The starting design is a 91-residue helical minibinder against a bacterial protein, Transcription regulator PadR N-terminal domain-containing protein.

Target sequence: MEPIRSQVKRGSAEFAILSVLADQPLHGYEIAKRIERQTQGLLVFNLASLYPLLYRLEKRRWVKASWDTSPQGRRRRHYRLTAAGKKQLAPLRAEWRLFFRALNRLAEVARA

Starting binder: MSLREILRRVEEVLERDPEGDPEADAELILELLRAYRRRTRNEELREIAMFMVMHAEMMLENIRAGVDTPEDIEEDREAIRQMLDYVMARQ

All structures and binding effects here are computed, not measured, and may be mistaken.

The binder's third helix runs from the target's helical Tyr51 and Tyr55 to its strand residues Trp67, Arg75 and Arg77. The following loop and the start of the fourth helix gather aspartates around target Arg74. Farther along, the fourth helix meets target Tyr29, Asn46, Leu47 and Ala48. Each variant is made from and compared with the working design, the best so far.

Do Asn62Ser, Glu75Gln and Ala79Ser do anything to binding? Binder Asn62, in the third helix, hydrogen-bonds to the target's Arg75 backbone. In the fourth, Glu75 rests against target Tyr29 and Ala79 grazes target Leu47.

Result: Yes, they are predicted to weaken it greatly. No reliable bound arrangement emerges. Serine may be too short to keep the backbone bond, though its effect is not isolated.

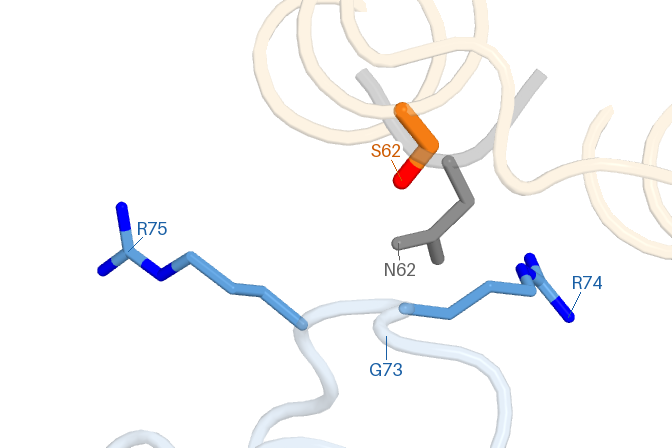
Asn62Ser beside target Gly73, Arg74 and Arg75, with the old side chain gray, the new one orange and target residues blue. Each close-up shows one of several predicted models, with close polar atoms joined by dashes; the text goes by what most predictions agree on, which may be fewer bonds.

How do Glu44Gln, Glu47Leu and Val67Ala rate as a modification? In the binder's third helix, Glu44 has no lasting contact and Glu47 leans on target Tyr55. The loop's Val67 touches target Gly73 and Arg74.

Result: Beneficial, by prediction, and all three enter the working design. Binder Leu47 reaches target Pro52 as well as Tyr55, Ala67 keeps valine's partners, and Gln44 stays uninvolved. Leucine plausibly suits those two rings better than a charged group does.

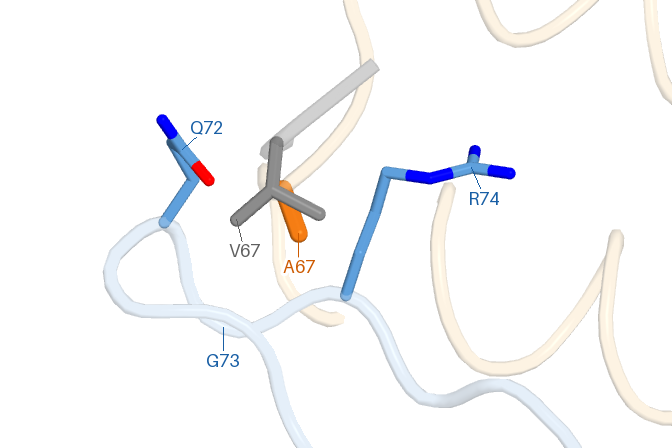
Val67Ala beside target Gln72, Gly73 and Arg74.

Is combining Leu47Glu, Phe51Pro, Met58Glu and Asp68Ser deleterious? Along the binder's third helix, Leu47 touches target Pro52 and Tyr55, Phe51 target Tyr51 and Tyr55, and Met58 target Trp67 and Arg75. The loop's Asp68 forms a salt bridge with target Arg74.

Result: Yes, severely so in the prediction. Binder Glu47 and Glu58 gain salt bridges to target Arg56 and Arg77 respectively, but Pro51 loses target Tyr55 and Ser68 only hydrogen-bonds to target Arg74. Proline, lacking a backbone hydrogen-bond donor, may also disturb the helix.

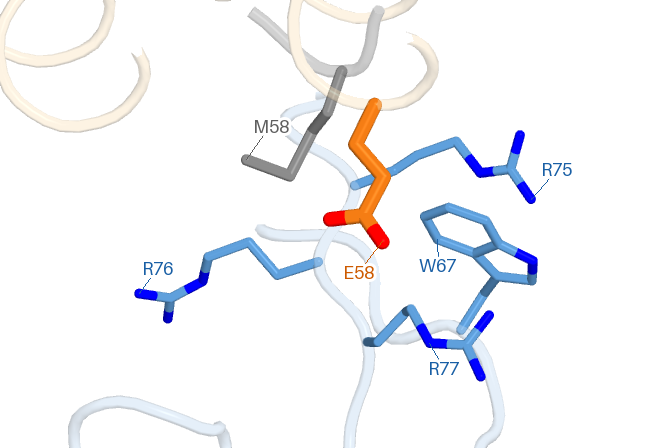
Met58Glu among target Trp67, Arg75, Arg76 and Arg77.

Does the variant with Phe51Met and Met58Leu hold the target more tightly? Binder Phe51 lies against target Tyr51 and Tyr55, and Met58 against target Trp67 and Arg75.

Result: Seemingly not; its predicted grip loosens sharply. The binder cannot be placed with confidence, which suggests that staying hydrophobic is not enough at these positions.

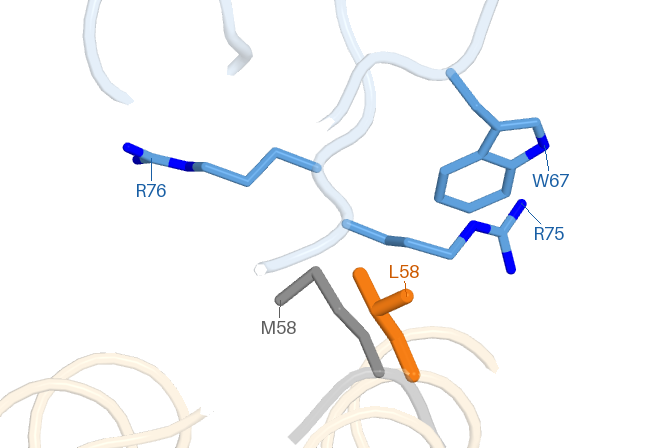
Met58Leu near target Trp67, Arg75 and Arg76.

Up, down or flat: where do Phe51Met and Ala67Glu take binding? Binder Phe51 meets the target's tyrosine pair, while Ala67 sits by target Gly73 and Arg74.

Result: Far down, as computed, with no dependable complex. Phe51Met is shared with the previous variant, making it a suspect, although neither tests it alone.

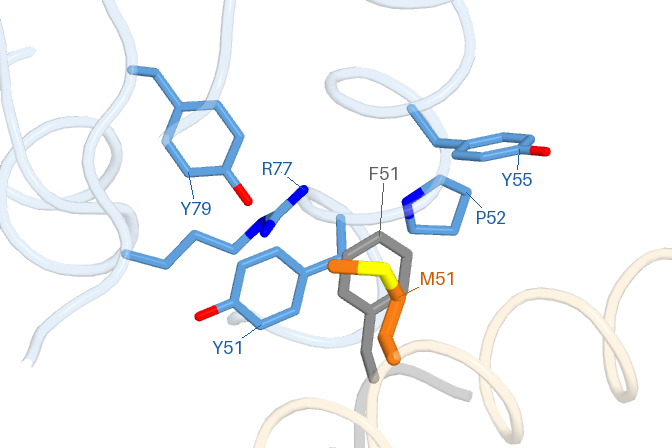
Phe51Met with target Tyr51, Pro52, Tyr55, Arg77 and Tyr79.

Would Met50Ala, Phe51Met, Glu61Arg and Asp68Phe make a stronger or weaker binder? Binder Met50 and Phe51 both touch target Tyr55, while Glu61 and Asp68 pair with target Arg75 and Arg74 respectively.

Result: Much weaker, the prediction says, and no clear binding mode remains. Removing two acids and adding a positive charge beside the target's arginines probably contributes.

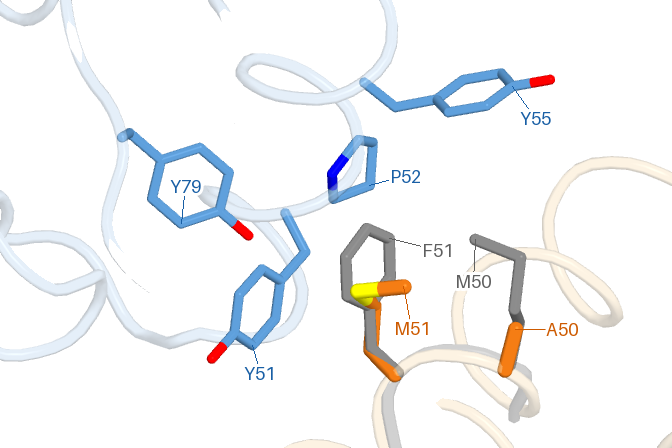
Phe51Met and Met50Ala by target Tyr51, Pro52, Tyr55 and Tyr79.

Do Leu47Lys, Ile48Leu and Asp72Glu affect binding at all? Binder Leu47 covers target Pro52 and Tyr55, Ile48 brushes target Ala48 and Pro52, and the fourth helix's Asp72 touches target Arg74.

Result: Yes, predicted binding weakens. Binder Leu48 settles more fully against its partners and Glu72 keeps target Arg74, but Lys47 makes no sustained contact. Losing the nonpolar contact at binder position 47 is the likeliest cost.

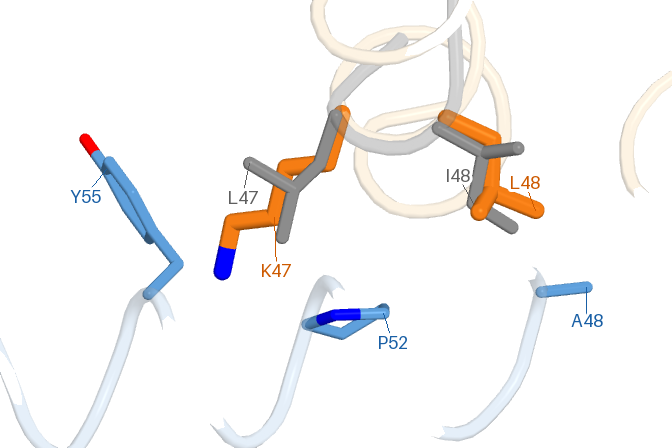
Ile48Leu and Leu47Lys facing target Ala48, Pro52 and Tyr55.

How should Glu61Gln with Gln82Leu be rated? Binder Glu61 forms a salt bridge with target Arg75, and Gln82, in the fourth helix, hydrogen-bonds to the backbone of target Leu47.

Result: Very harmful, going by the prediction, which finds no convincing placement. Glutamine lacks the charge and leucine's side chain cannot hydrogen-bond, so two polar anchors may be lost together.

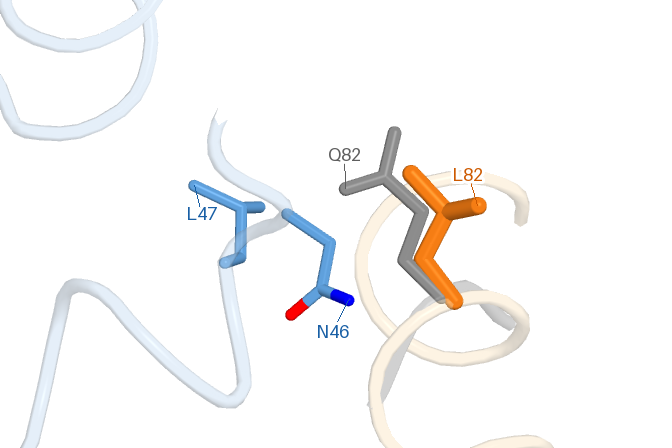
Gln82Leu next to target Asn46 and Leu47.

Are Phe51Ile and Met83Ile deleterious? Binder Phe51 contacts target Tyr51 and Tyr55, and the fourth helix's Met83 nestles among target Leu47, Ala48 and Tyr51.

Result: Yes, the expected loss is large, with no trustworthy complex to inspect. Isoleucine branches close to the backbone and may fit poorly where flexible methionine reaches the target.

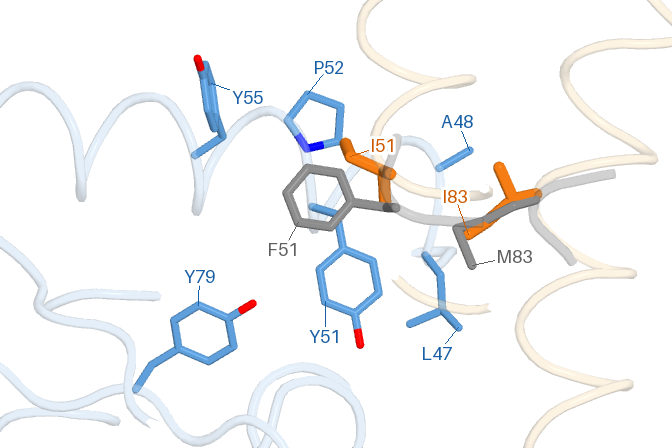
Met83Ile and Phe51Ile with target Leu47, Ala48, Tyr51 and Tyr55.

Does the binder hold on more tightly with Phe51Ala, Met58Lys and Asn62Val? Its Phe51 meets the target's tyrosine pair, Met58 touches target Trp67 and Arg75, and Asn62 bonds to that arginine's backbone.

Result: Seemingly not; the modelled grip is far looser and the placement uncertain. Lysine may be repelled by the target's arginines, and valine cannot replace asparagine's hydrogen bond. Alanine's part cannot be separated out.

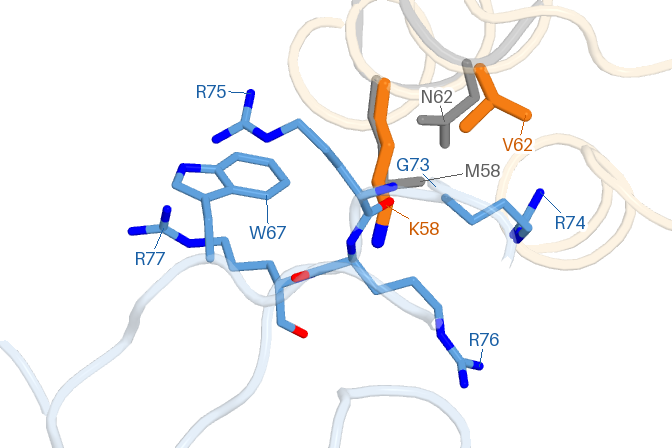
Met58Lys and Asn62Val, overlaid on the working design's pose, near target Trp67, Arg74, Arg75 and Arg77.

Is binding up, down or flat with Ala67Met and Asp68Glu? In the binder's loop, Ala67 touches target Gly73 and Arg74, and Asp68 pairs with that arginine.

Result: Down, by prediction. Both new residues keep those interactions, and binder Asp72 gains a salt bridge to target Arg74, so the contacts do not explain the decline.

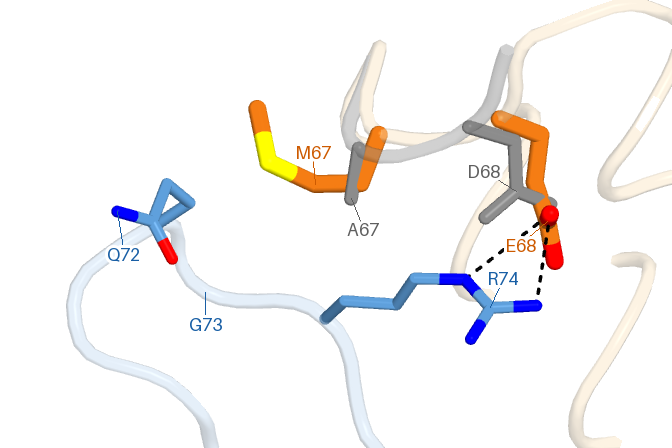
Ala67Met and Asp68Glu beside target Gln72, Gly73 and Arg74.

With Asp76Leu and Met83Trp, would the binder be stronger or weaker? In its fourth helix, Asp76 forms a salt bridge with target Arg74, and Met83 contacts target Leu47, Ala48 and Tyr51.

Result: Far weaker, as modelled, without a credible docked arrangement. Leucine cannot keep the charge pair, and tryptophan may be too bulky for methionine's place.

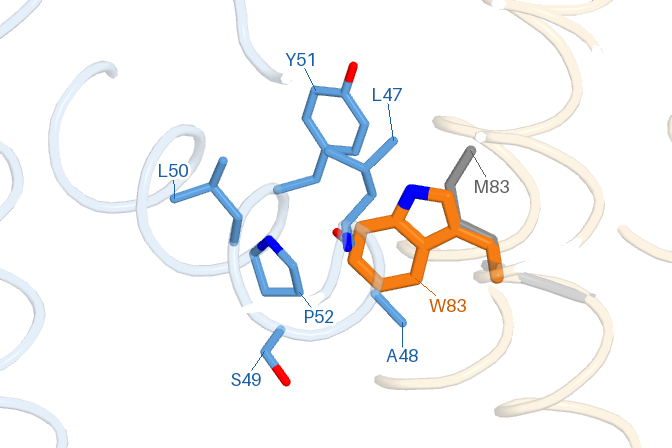
Met83Trp, overlaid on the working design's pose, by target Leu47, Ala48 and Tyr51.

Do Met58Glu and Gln82Glu change binding at all? Binder Met58 rests on target Trp67 and Arg75, and Gln82 bonds to the backbone of target Leu47.

Result: Yes, they are predicted to strengthen it, and both join the working design. Binder Glu58 touches target Trp67 and Arg76 and hydrogen-bonds to target His27 and the Arg77 backbone. Binder Glu82 lies against target Asn46, while Asp72 and Glu75 gain salt bridges to target Arg74. An acid seems suited to the basic strand, so the earlier setback involving Met58Glu probably reflects its companions.

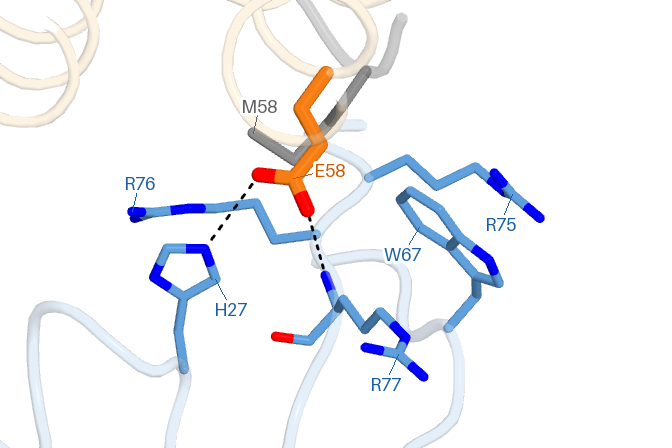
Met58Glu with target His27, Trp67, Arg75, Arg76 and Arg77.

What rating do Met50Arg and Ala65Arg earn? In the binder's third helix, Met50 leans on target Tyr55 and Ala65 has no regular partner.

Result: Beneficial, as computed, and both are carried forward. Binder Arg50 only skims target Tyr55, but Arg65 lies along target Arg75 and hydrogen-bonds to the target's Gly73 backbone. That added reach may account for the gain.

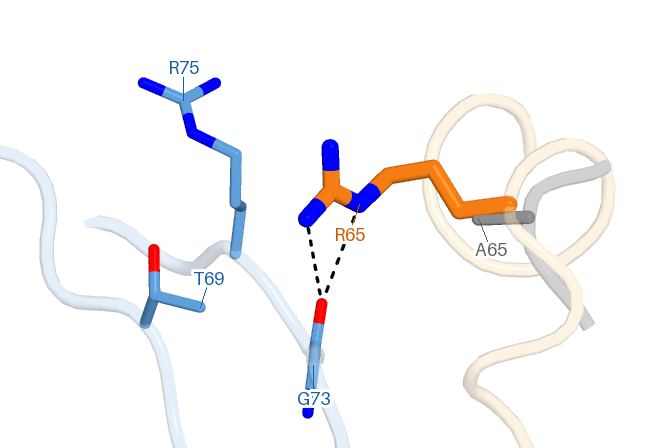
Ala65Arg near target Thr69, Gly73 and Arg75.

Is Ala79Leu with Glu82Asp deleterious? Binder Ala79 lightly contacts target Tyr29 and Leu47, and Glu82 sits against target Asn46 and Leu47.

Result: Yes, strongly so by prediction. Binder Leu79 makes fuller contact, and Asp82 bonds to the backbone of target Leu47. However, binder Glu75 loses target Tyr29 and Arg74, and binder Glu58 loses target Arg76. The local gains may come at the expense of the wider fit.

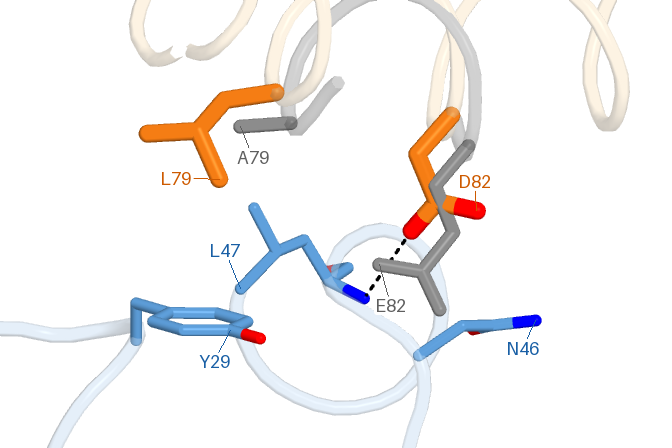
Glu82Asp and Ala79Leu facing target Tyr29, Asn46 and Leu47.

Do Ile48Val, Glu58Asp and Glu75Leu tighten the hold? Binder Ile48 touches target Ala48, binder Glu58 bonds to target His27 and the Arg77 backbone, and binder Glu75 meets target Tyr29, Arg74 and Arg76.

Result: Seemingly not; the computed grip slackens greatly. Binder Val48 keeps its partner, but Asp58 retains only target Trp67, and Leu75 disengages, losing its salt bridges. Glutamate's reach at 58 and its charge at 75 probably both matter.

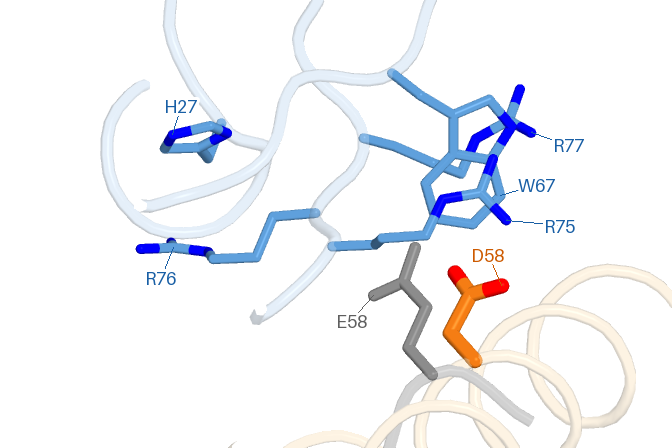
Glu58Asp among target His27, Trp67, Arg75, Arg76 and Arg77.

Up, down or flat for Met54Phe with Asn62Gln? In the binder's third helix, Met54 contacts target Tyr51 and Arg77, while Asn62 touches target Arg74 and bonds to the target's Arg75 backbone.

Result: Steeply down, in the prediction. The binder shifts, Phe54 moves to target Trp67 and Arg75, and Gln62 lacks the backbone bond. Binder Phe51 also loses target Tyr55. Either larger side chain might push the helix out of register.

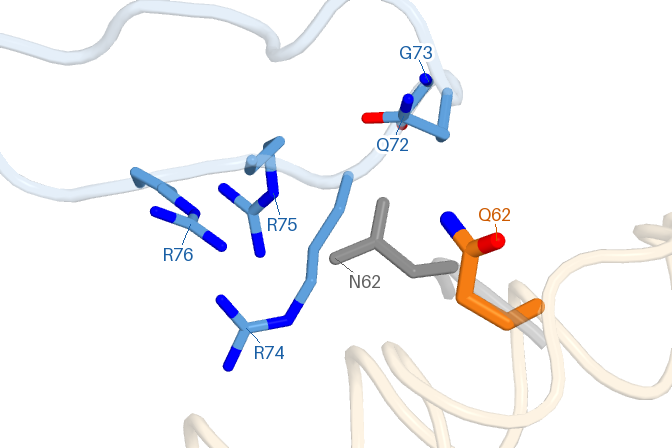
Asn62Gln beside target Gly73, Arg74, Arg75 and Arg76.

Would Phe51Ala, Met54Glu, His55Asn and Ala79Ile give a stronger or weaker binder? Binder Phe51 touches target Tyr51 and Tyr55, Met54 meets target Tyr51 and Arg77, His55 hydrogen-bonds to target Tyr51, and Ala79 grazes target Tyr29 and Leu47.

Result: Stronger, as predicted, and all four are kept. Binder Ala51 still touches both tyrosines, and its backbone and Glu54 each hydrogen-bond to target Tyr55. Binder Asn55 bonds to target His27 and Tyr51, and Ile79 fits against target Tyr29 and Leu47. New salt bridges join binder Arg50 to target Glu58 and binder Glu57 to target Arg77, though binder Glu75 loses its bridge to target Arg74. A small residue at 51 may make room for this polar network.

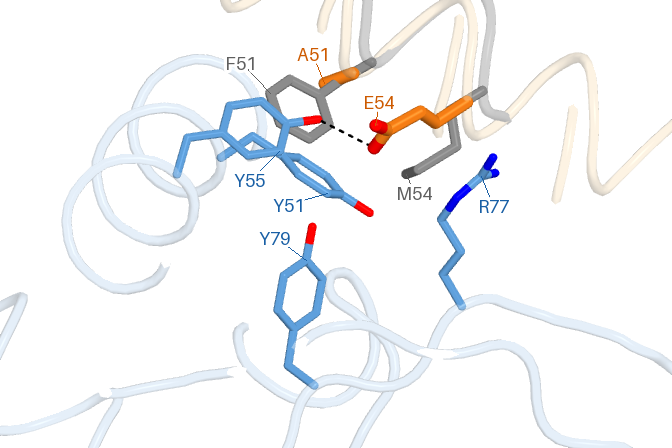
Met54Glu and Phe51Ala with target Tyr51, Tyr55, Arg77 and Tyr79.

This variant is the best overall, with a confidently modelled interface and predicted binding far better than the start's. It carries Glu44Gln, Glu47Leu, Met50Arg, Phe51Ala, Met54Glu, His55Asn, Met58Glu, Ala65Arg, Val67Ala, Ala79Ile and Gln82Glu.

Final binder: MSLREILRRVEEVLERDPEGDPEADAELILELLRAYRRRTRNEQLRLIARAMVENAEEMLENIRRGADTPEDIEEDREIIREMLDYVMARQ

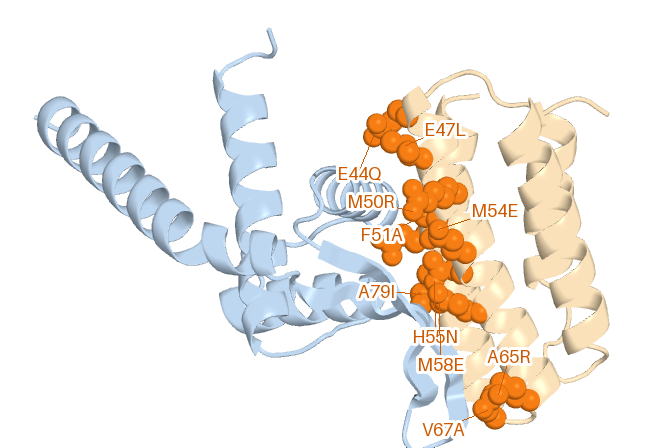
The whole final complex, with the target pale blue, the binder pale orange and side chains that differ from the start as orange spheres.

What does this target want from a binder? Because the substitutions come in groups, each preference is an inference. Along the target's arginine-rich strand, the predictions favor acids at binder positions 57, 58, 61, 68 and 76, with Glu58, Asn62 and Arg65 bonding to the target's backbone. Against the target's helices, they favor nonpolar binder Leu47, Ile79 and Met83, alongside Glu75 and Glu82. At the target's tyrosine pair, they favor binder Ala51 together with polar Glu54 and Asn55.

The predictions disfavor variants that replace binder Asn62 or Met83, remove the arginine-facing acids, shorten Glu58 or Glu82, or lengthen loop residues 67 and 68. The same holds for variants with a charge at binder position 47, lysine at 58, or proline, methionine or isoleucine at 51.